The target is a DUF1488 domain-containing protein from Oxalobacteraceae.

Target sequence: MSQASTEVKVTKAGVGFSVCVEFVNRECFISNEALIKLASQMFTAIGPMKTFRELEPNITGVARRMVRAGVQGTPLQLTPNTFQ

Starting binder: SEEEEKELYKEFYKAQAEFLDKYPDDLEEVVEEFLEKKDLKWLKEKIKEKAKEKGVKPLEILAIIFWIGDEGADSILSENPEKLIKKLLN

Modelled complex:
């Protein structure tokens, strides 16, 4: 696959995903701790993939904003501090 | 009740946040066997066993098991979540 869509990958430490900003793909990673924080605020899904899918618009929106702001790193790290 | 359910979820998420990275390997084996057996009585006893072995509350074990099971556990745990969690912790 040469385009931006990358499989969402659950790992023991969190979830890997990609976003595309201005035709450039960025590899991203959201930690389990960040997923749990978001899930607890929304009283929603239990589990990493289920939480990621339920909250995907918020998570990817934040990741794209970080990319536009020039945040560096591969993968781009989303931690609990990334979210309010 | 809805209030009790929210309080239970708060305890559950707190346990996940505090203990997720401490037990991944052997609890993965528990989850794999549960998904094969689909036996809630077996799971309840295993939770108690692991809690005693690790010196933690059964809630902490259950919270990690649900995180590892993720979407795979949903179809097996289709009861009212509050009622099911109470069954597994008693």

Every structure and binding outcome here came from computation, with nothing measured in a lab.

The first mutant changed the binder's Glu28 to Asp and Trp67 to Ile, and was expected to be a weaker binder. Glu28 had formed a salt bridge with target Lys12, while Trp67 had rested against target Asn32, Leu35, Ile36, Gly47 and Pro48. The mutant could not be placed reliably on the target, so its own contacts were uncertain.

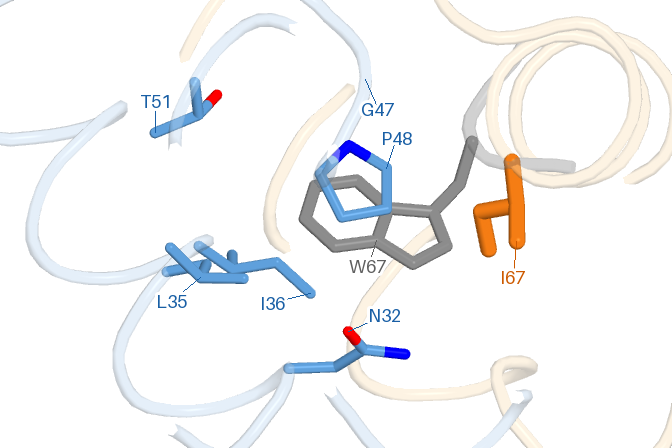
Trp67 to Ile, with the old side chain gray, the new one orange, and target residues including Asn32, Ile36 and Pro48 blue. Here and below, any dashes link polar atoms that lie close in one sampled model; the text goes by what most predictions agree on, which may be fewer bonds.

Swapping Asp74 to Ile and Ile76 to Glu left predicted binding about the same. Position 74 gave up a salt bridge with target Lys50, and position 76 had no lasting contact either way. That bridge seemed dispensable, and the starting design remained the baseline.

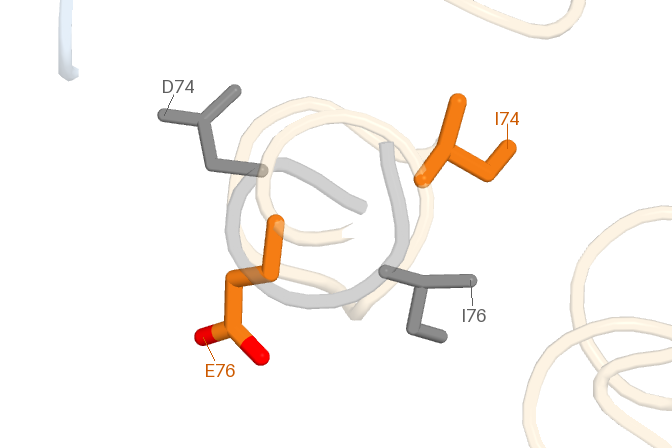
Asp74 to Ile and Ile76 to Glu, with the old binder overlaid on the new pose.

Pro24 to Trp was predicted to boost binding greatly. Proline had made no steady contact, whereas tryptophan lay against target Lys12. Binder Trp67 also gained a hydrogen bond to target Asn32, though Glu28 lost its salt bridge. A broad ring suits lysine's hydrocarbon stem, and removing proline may also have steadied the first helix. This mutant became the baseline.

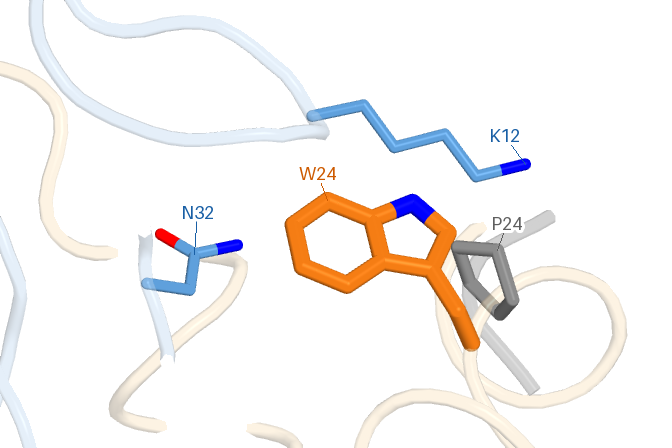
Pro24 to Trp beside target Lys12 and Asn32.

With Glu36 to Lys and Ala73 to Glu in the binder, the modelled interface improved markedly. Neither position held a steady target contact before or after. Binder Tyr13 picked up target Ile46, but that hardly explained so large a gain. Both swaps were carried forward.

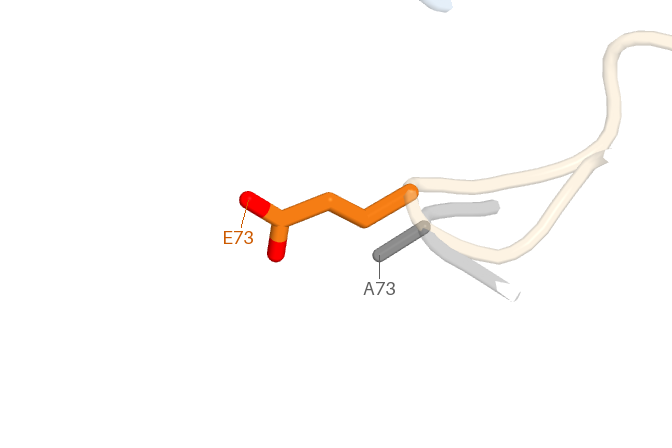
Ala73 to Glu, with no target residue near enough to show.

Glu5 to Arg with Lys37 to Thr was expected to help. Unlike the glutamate, Arg5 leaned on target Phe43 and hydrogen-bonded to its backbone, a job suited to a long side chain tipped with donors. Position 37 stayed out of contact, making Arg5 the likelier contributor, though it was not tested alone. Both joined the baseline.

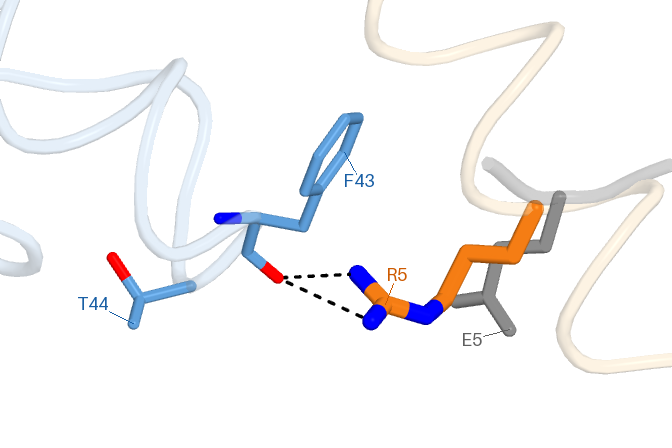
Glu5 to Arg near target Phe43 and Thr44.

Changing Tyr13 to Phe and Glu71 to Asp was predicted to diminish binding. Phe13 kept the ring's packing but, lacking a hydroxyl, lost the hydrogen bonds to the backbone of target Ala39 and Ala45. The shorter Asp71 only grazed target Val10, where glutamate had nestled. Either loss could have mattered, and neither swap was kept.

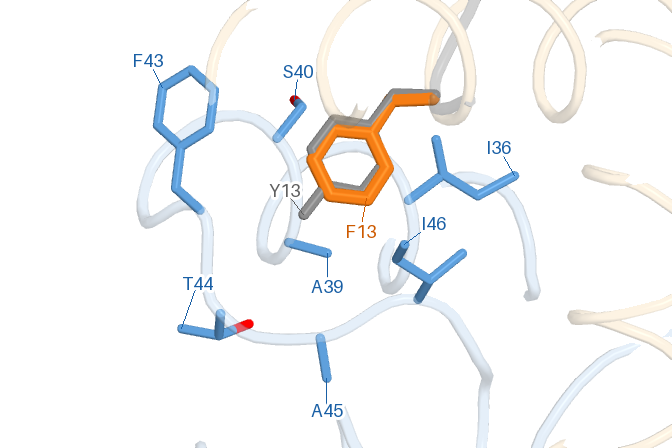
Tyr13 to Phe among target Ala39, Ser40, Phe43, Ala45 and Ile46.

The Pro81 to Val mutant was far less likely to bind, by the model. Proline, in the fourth helix, had merely brushed target Ile46, and valine made no steady contact. Binder Arg5, Tyr9 and Leu77 all lost interactions with the target's Phe43 to Ile46 loop, suggesting an indirect effect on the binder's shape. Proline stayed.

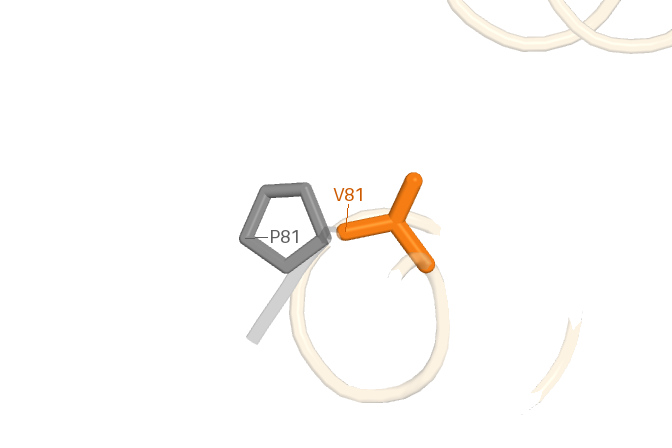
Pro81 to Val, with the old binder superimposed on the new pose.

Asp25 to Trp with Trp67 to Ile made the modelled interface deteriorate sharply. Position 25 lost its salt bridge to target Lys12. On the third helix, Trp67 had spanned target Asn32, Leu35, Ile36, Ile46, Gly47 and Pro48, but isoleucine reached only Pro48 and could not hydrogen-bond to Asn32. Both mutants carrying Ile67 had fared poorly, so this patch probably favored the large ring, although the swap never came alone.

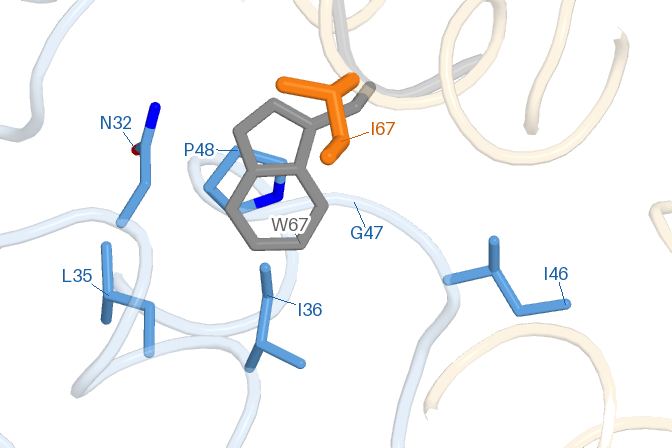
Trp67 to Ile facing target Asn32, Leu35, Ile36 and Pro48.

Pairing Arg5 to Lys with Trp24 to Ala was expected to hurt badly. Lys5 kept the charge but scarcely reached target Phe43 and lost the backbone hydrogen bond. Ala24 no longer covered target Lys12, and the return of binder Glu28's salt bridge there apparently could not compensate. The baseline stood.

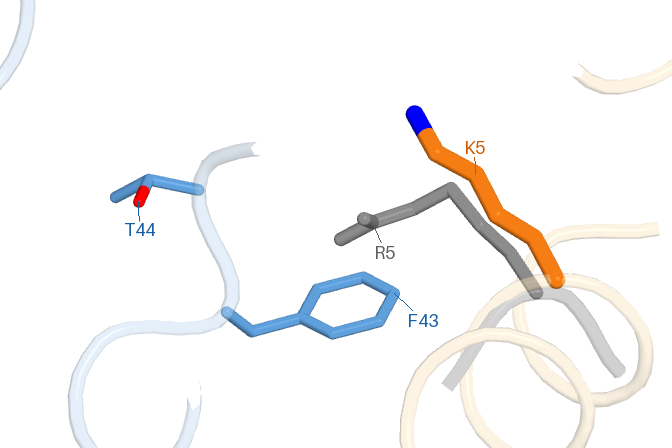
Arg5 to Lys next to target Phe43 and Thr44.

The mutant with Tyr13 to Asn and Pro81 to Ile was expected to be a much weaker binder. Asn13 still met target Ala39 and Ser40 and bonded to the Ala45 backbone, but lost the Ala39 hydrogen bond and the packing against Phe43, Ala45 and Ile46. Ile81, like proline, just skimmed target Ile46. The missing ring was a plausible cause, but after the valine result, so was the missing proline.

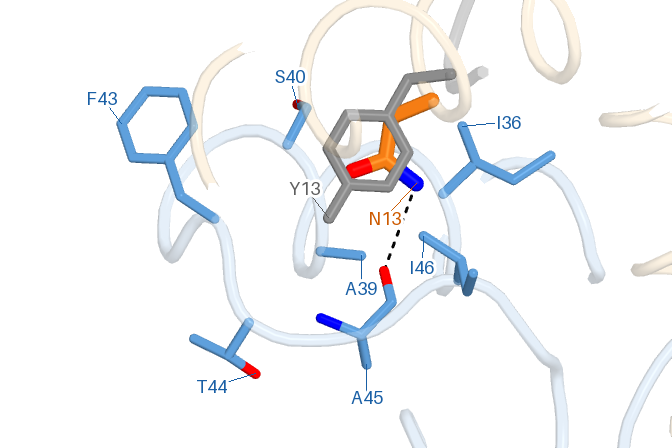
Tyr13 to Asn with target Ala39, Ser40, Phe43, Ala45 and Ile46.

Trp24 to Tyr with Leu77 to Phe made little difference to predicted binding. Tyrosine lay against target Lys12 as tryptophan had, suggesting either ring would serve. Phe77 lost leucine's contacts with target Ile46 and Lys50, perhaps offset by a salt bridge from binder Glu73 to target Arg53 and a hydrogen bond from the binder's Ser78 backbone to Lys50. Neither swap was adopted.

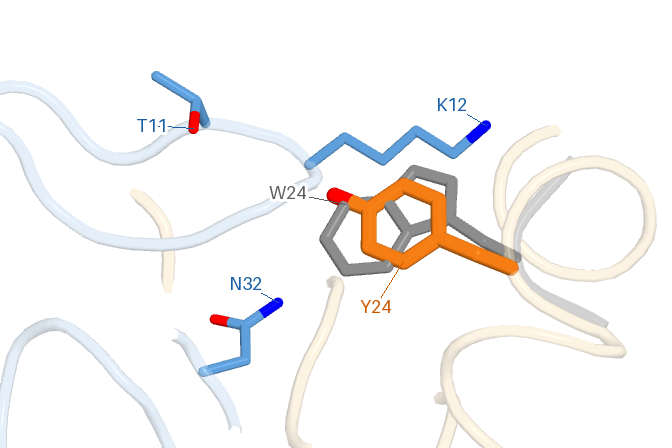
Trp24 to Tyr alongside target Thr11, Lys12 and Asn32.

Swapping Tyr9 to Met was expected to hurt. Methionine retained the contacts with target Ala45 and Ile46 and even added Phe43. However, binder Arg5 lost its hydrogen bond, and binder Asp70 its packing against target Lys50. The stiffer tyrosine may have held the surrounding interface in better register, and it was retained.

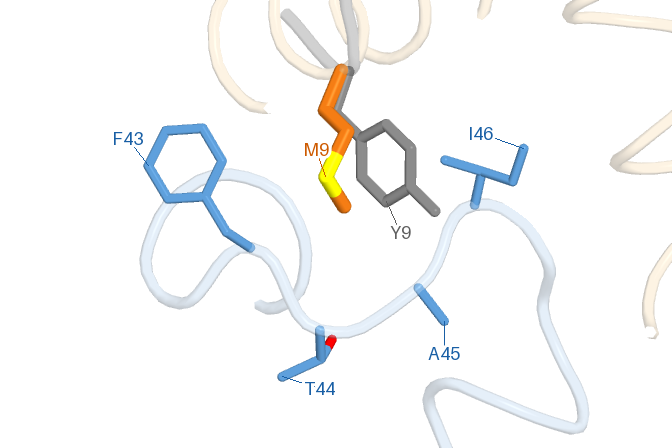
Tyr9 to Met against target Phe43, Thr44, Ala45 and Ile46.

With Glu73 to Asp, the design was about as likely to bind, by the model. Neither acid at this loop position touched the target consistently, so shortening it had little to disturb. The baseline kept Glu73.

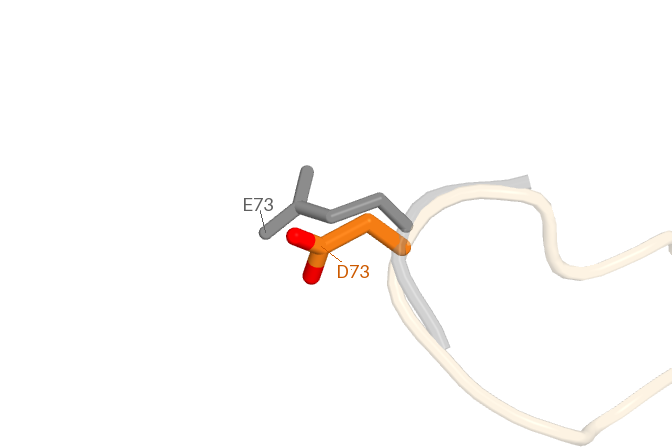
Glu73 to Asp, with no target residue within drawing range.

Gln16 to Met was predicted to diminish binding severely. Both side chains touched target Ile36, but only glutamine hydrogen-bonded to the backbone of target Ile46. Binder Tyr9 and Tyr13 also lost contacts with that loop. The amide probably pinned the loop in place, which a nonpolar group of similar size could not do.

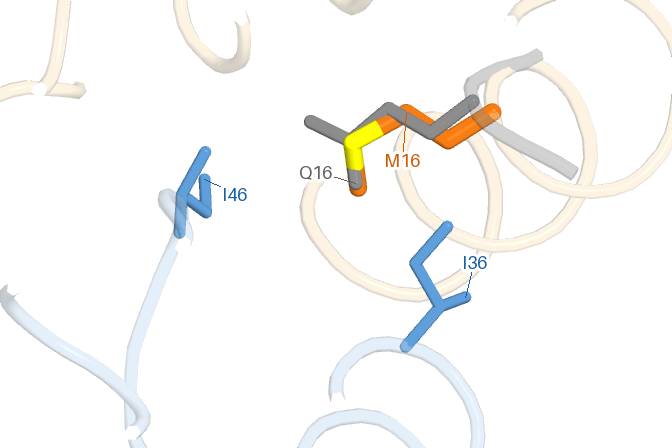
Gln16 to Met near target Ile36 and Ile46.

Changing the binder's Lys10 to Gly and Asp25 to Gln had little predicted effect. Glycine kept only a trace of lysine's contact with target Phe43, and Gln25 dropped the salt bridge to target Lys12. Both interactions looked peripheral, and the baseline was unchanged.

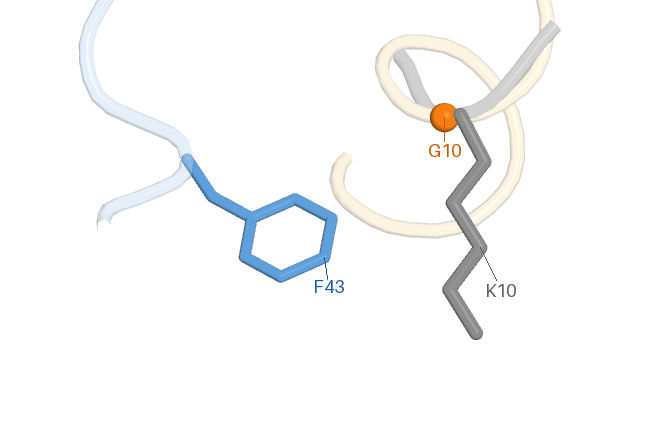
Lys10 to Gly beside target Phe43.

Leu77 to Phe on its own was expected neither to help nor to hurt. The position again lost target Ile46 and Lys50, while binder Glu73 reached target Arg53 and binder Ser78 met Lys50. This apparently even trade was not kept, but it supported the idea that Tyr24 had been harmless earlier.

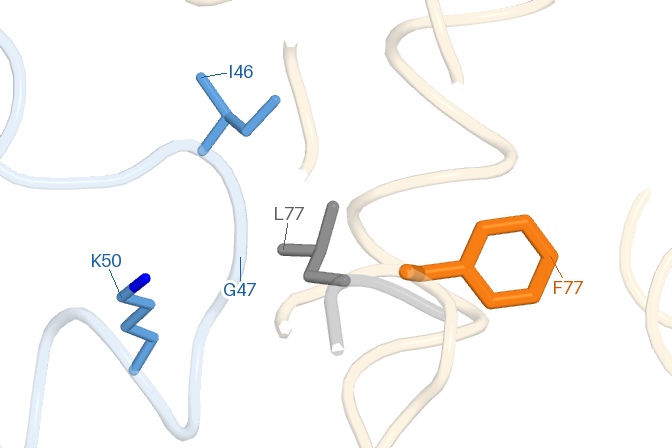
Leu77 to Phe with target Ile46, Gly47 and Lys50.

After the binder swaps Phe12 to Asp and Leu77 to Glu, the modelled interface deteriorated greatly. Asp12 lost the ring's contact with target Ile46, whereas Glu77 still lay against Ile46 and Lys50. Binder Arg5 and Tyr13 also lost hydrogen bonding. Replacing the greasy neighbors of an isoleucine with acids was probably costly, though the blame could not be divided.

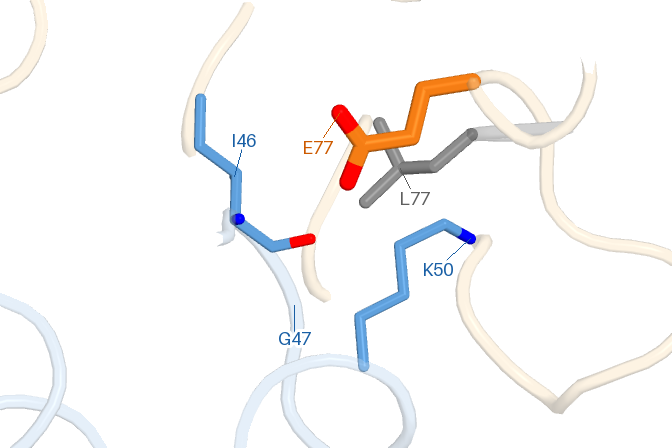
Leu77 to Glu by target Ile46, Gly47 and Lys50.

Glu71 to Asp with Gly72 to Glu left expected binding roughly level. Asp71 made only glancing contact with target Val10, where glutamate had packed, while Glu72 settled against target Met49, which glycine had hardly reached. Neither was kept. The tolerance of Asp71 here hinted that the earlier Phe13 mutant had suffered mainly from its missing hydroxyl.

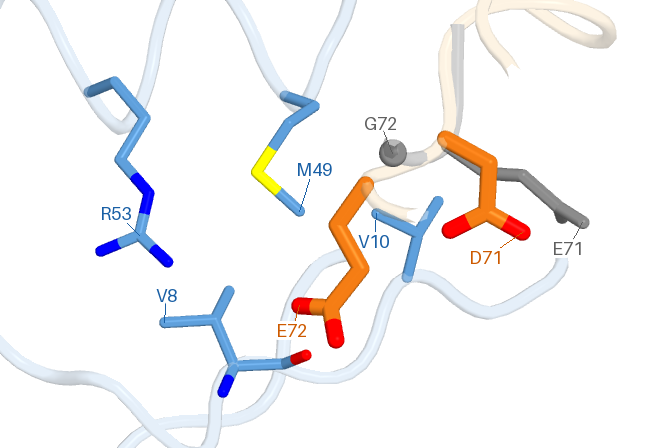
Gly72 to Glu and Glu71 to Asp near target Val8, Val10, Met49 and Arg53.

The best design overall combined Glu5 to Arg, Pro24 to Trp, Glu36 to Lys, Lys37 to Thr and Ala73 to Glu. It had a confidently modelled interface and was expected to be a much stronger binder than the start.

Final binder: SEEERKELYKEFYKAQAEFLDKYWDDLEEVVEEFLKTKDLKWLKEKIKEKAKEKGVKPLEILAIIFWIGDEGEDSILSENPEKLIKKLLN

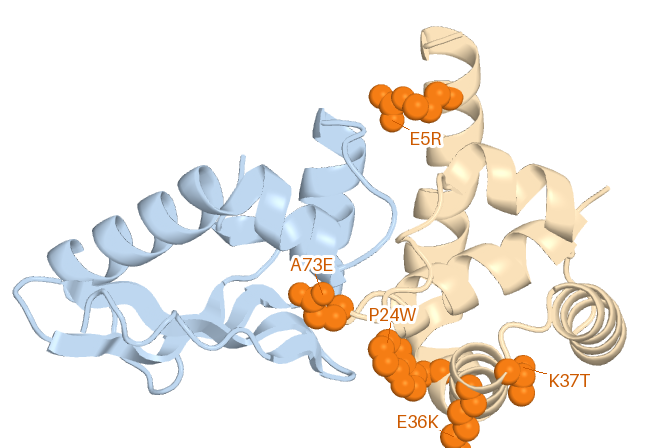
The final complex, with the target pale blue, the binder pale orange and side chains that differ from the start as orange spheres.

The predictions favored a binder that gripped the target's Phe43 to Ile46 loop through both packing and hydrogen bonds to its backbone. On the binder, that meant Arg5, Tyr13 and Gln16 for the hydrogen bonds, with aromatic rings at 9, 12 and 66 around target Ile46. They also favored Trp67 across the target patch containing Asn32, Ile36 and Pro48, and Trp or Tyr at 24 against target Lys12. Binder Asp70 bonded to the backbone of target Met49 and Lys50, though, like Phe66, it was never varied.

Salt bridges from binder positions 25 and 74 appeared optional, and the loop around 71 to 77 tolerated several swaps. By the model, the changes to avoid were shrinking the aromatic anchors, removing the groups that bonded to the target's backbone, surrounding target Ile46 with acids, and replacing binder Pro81, however little it touched the target.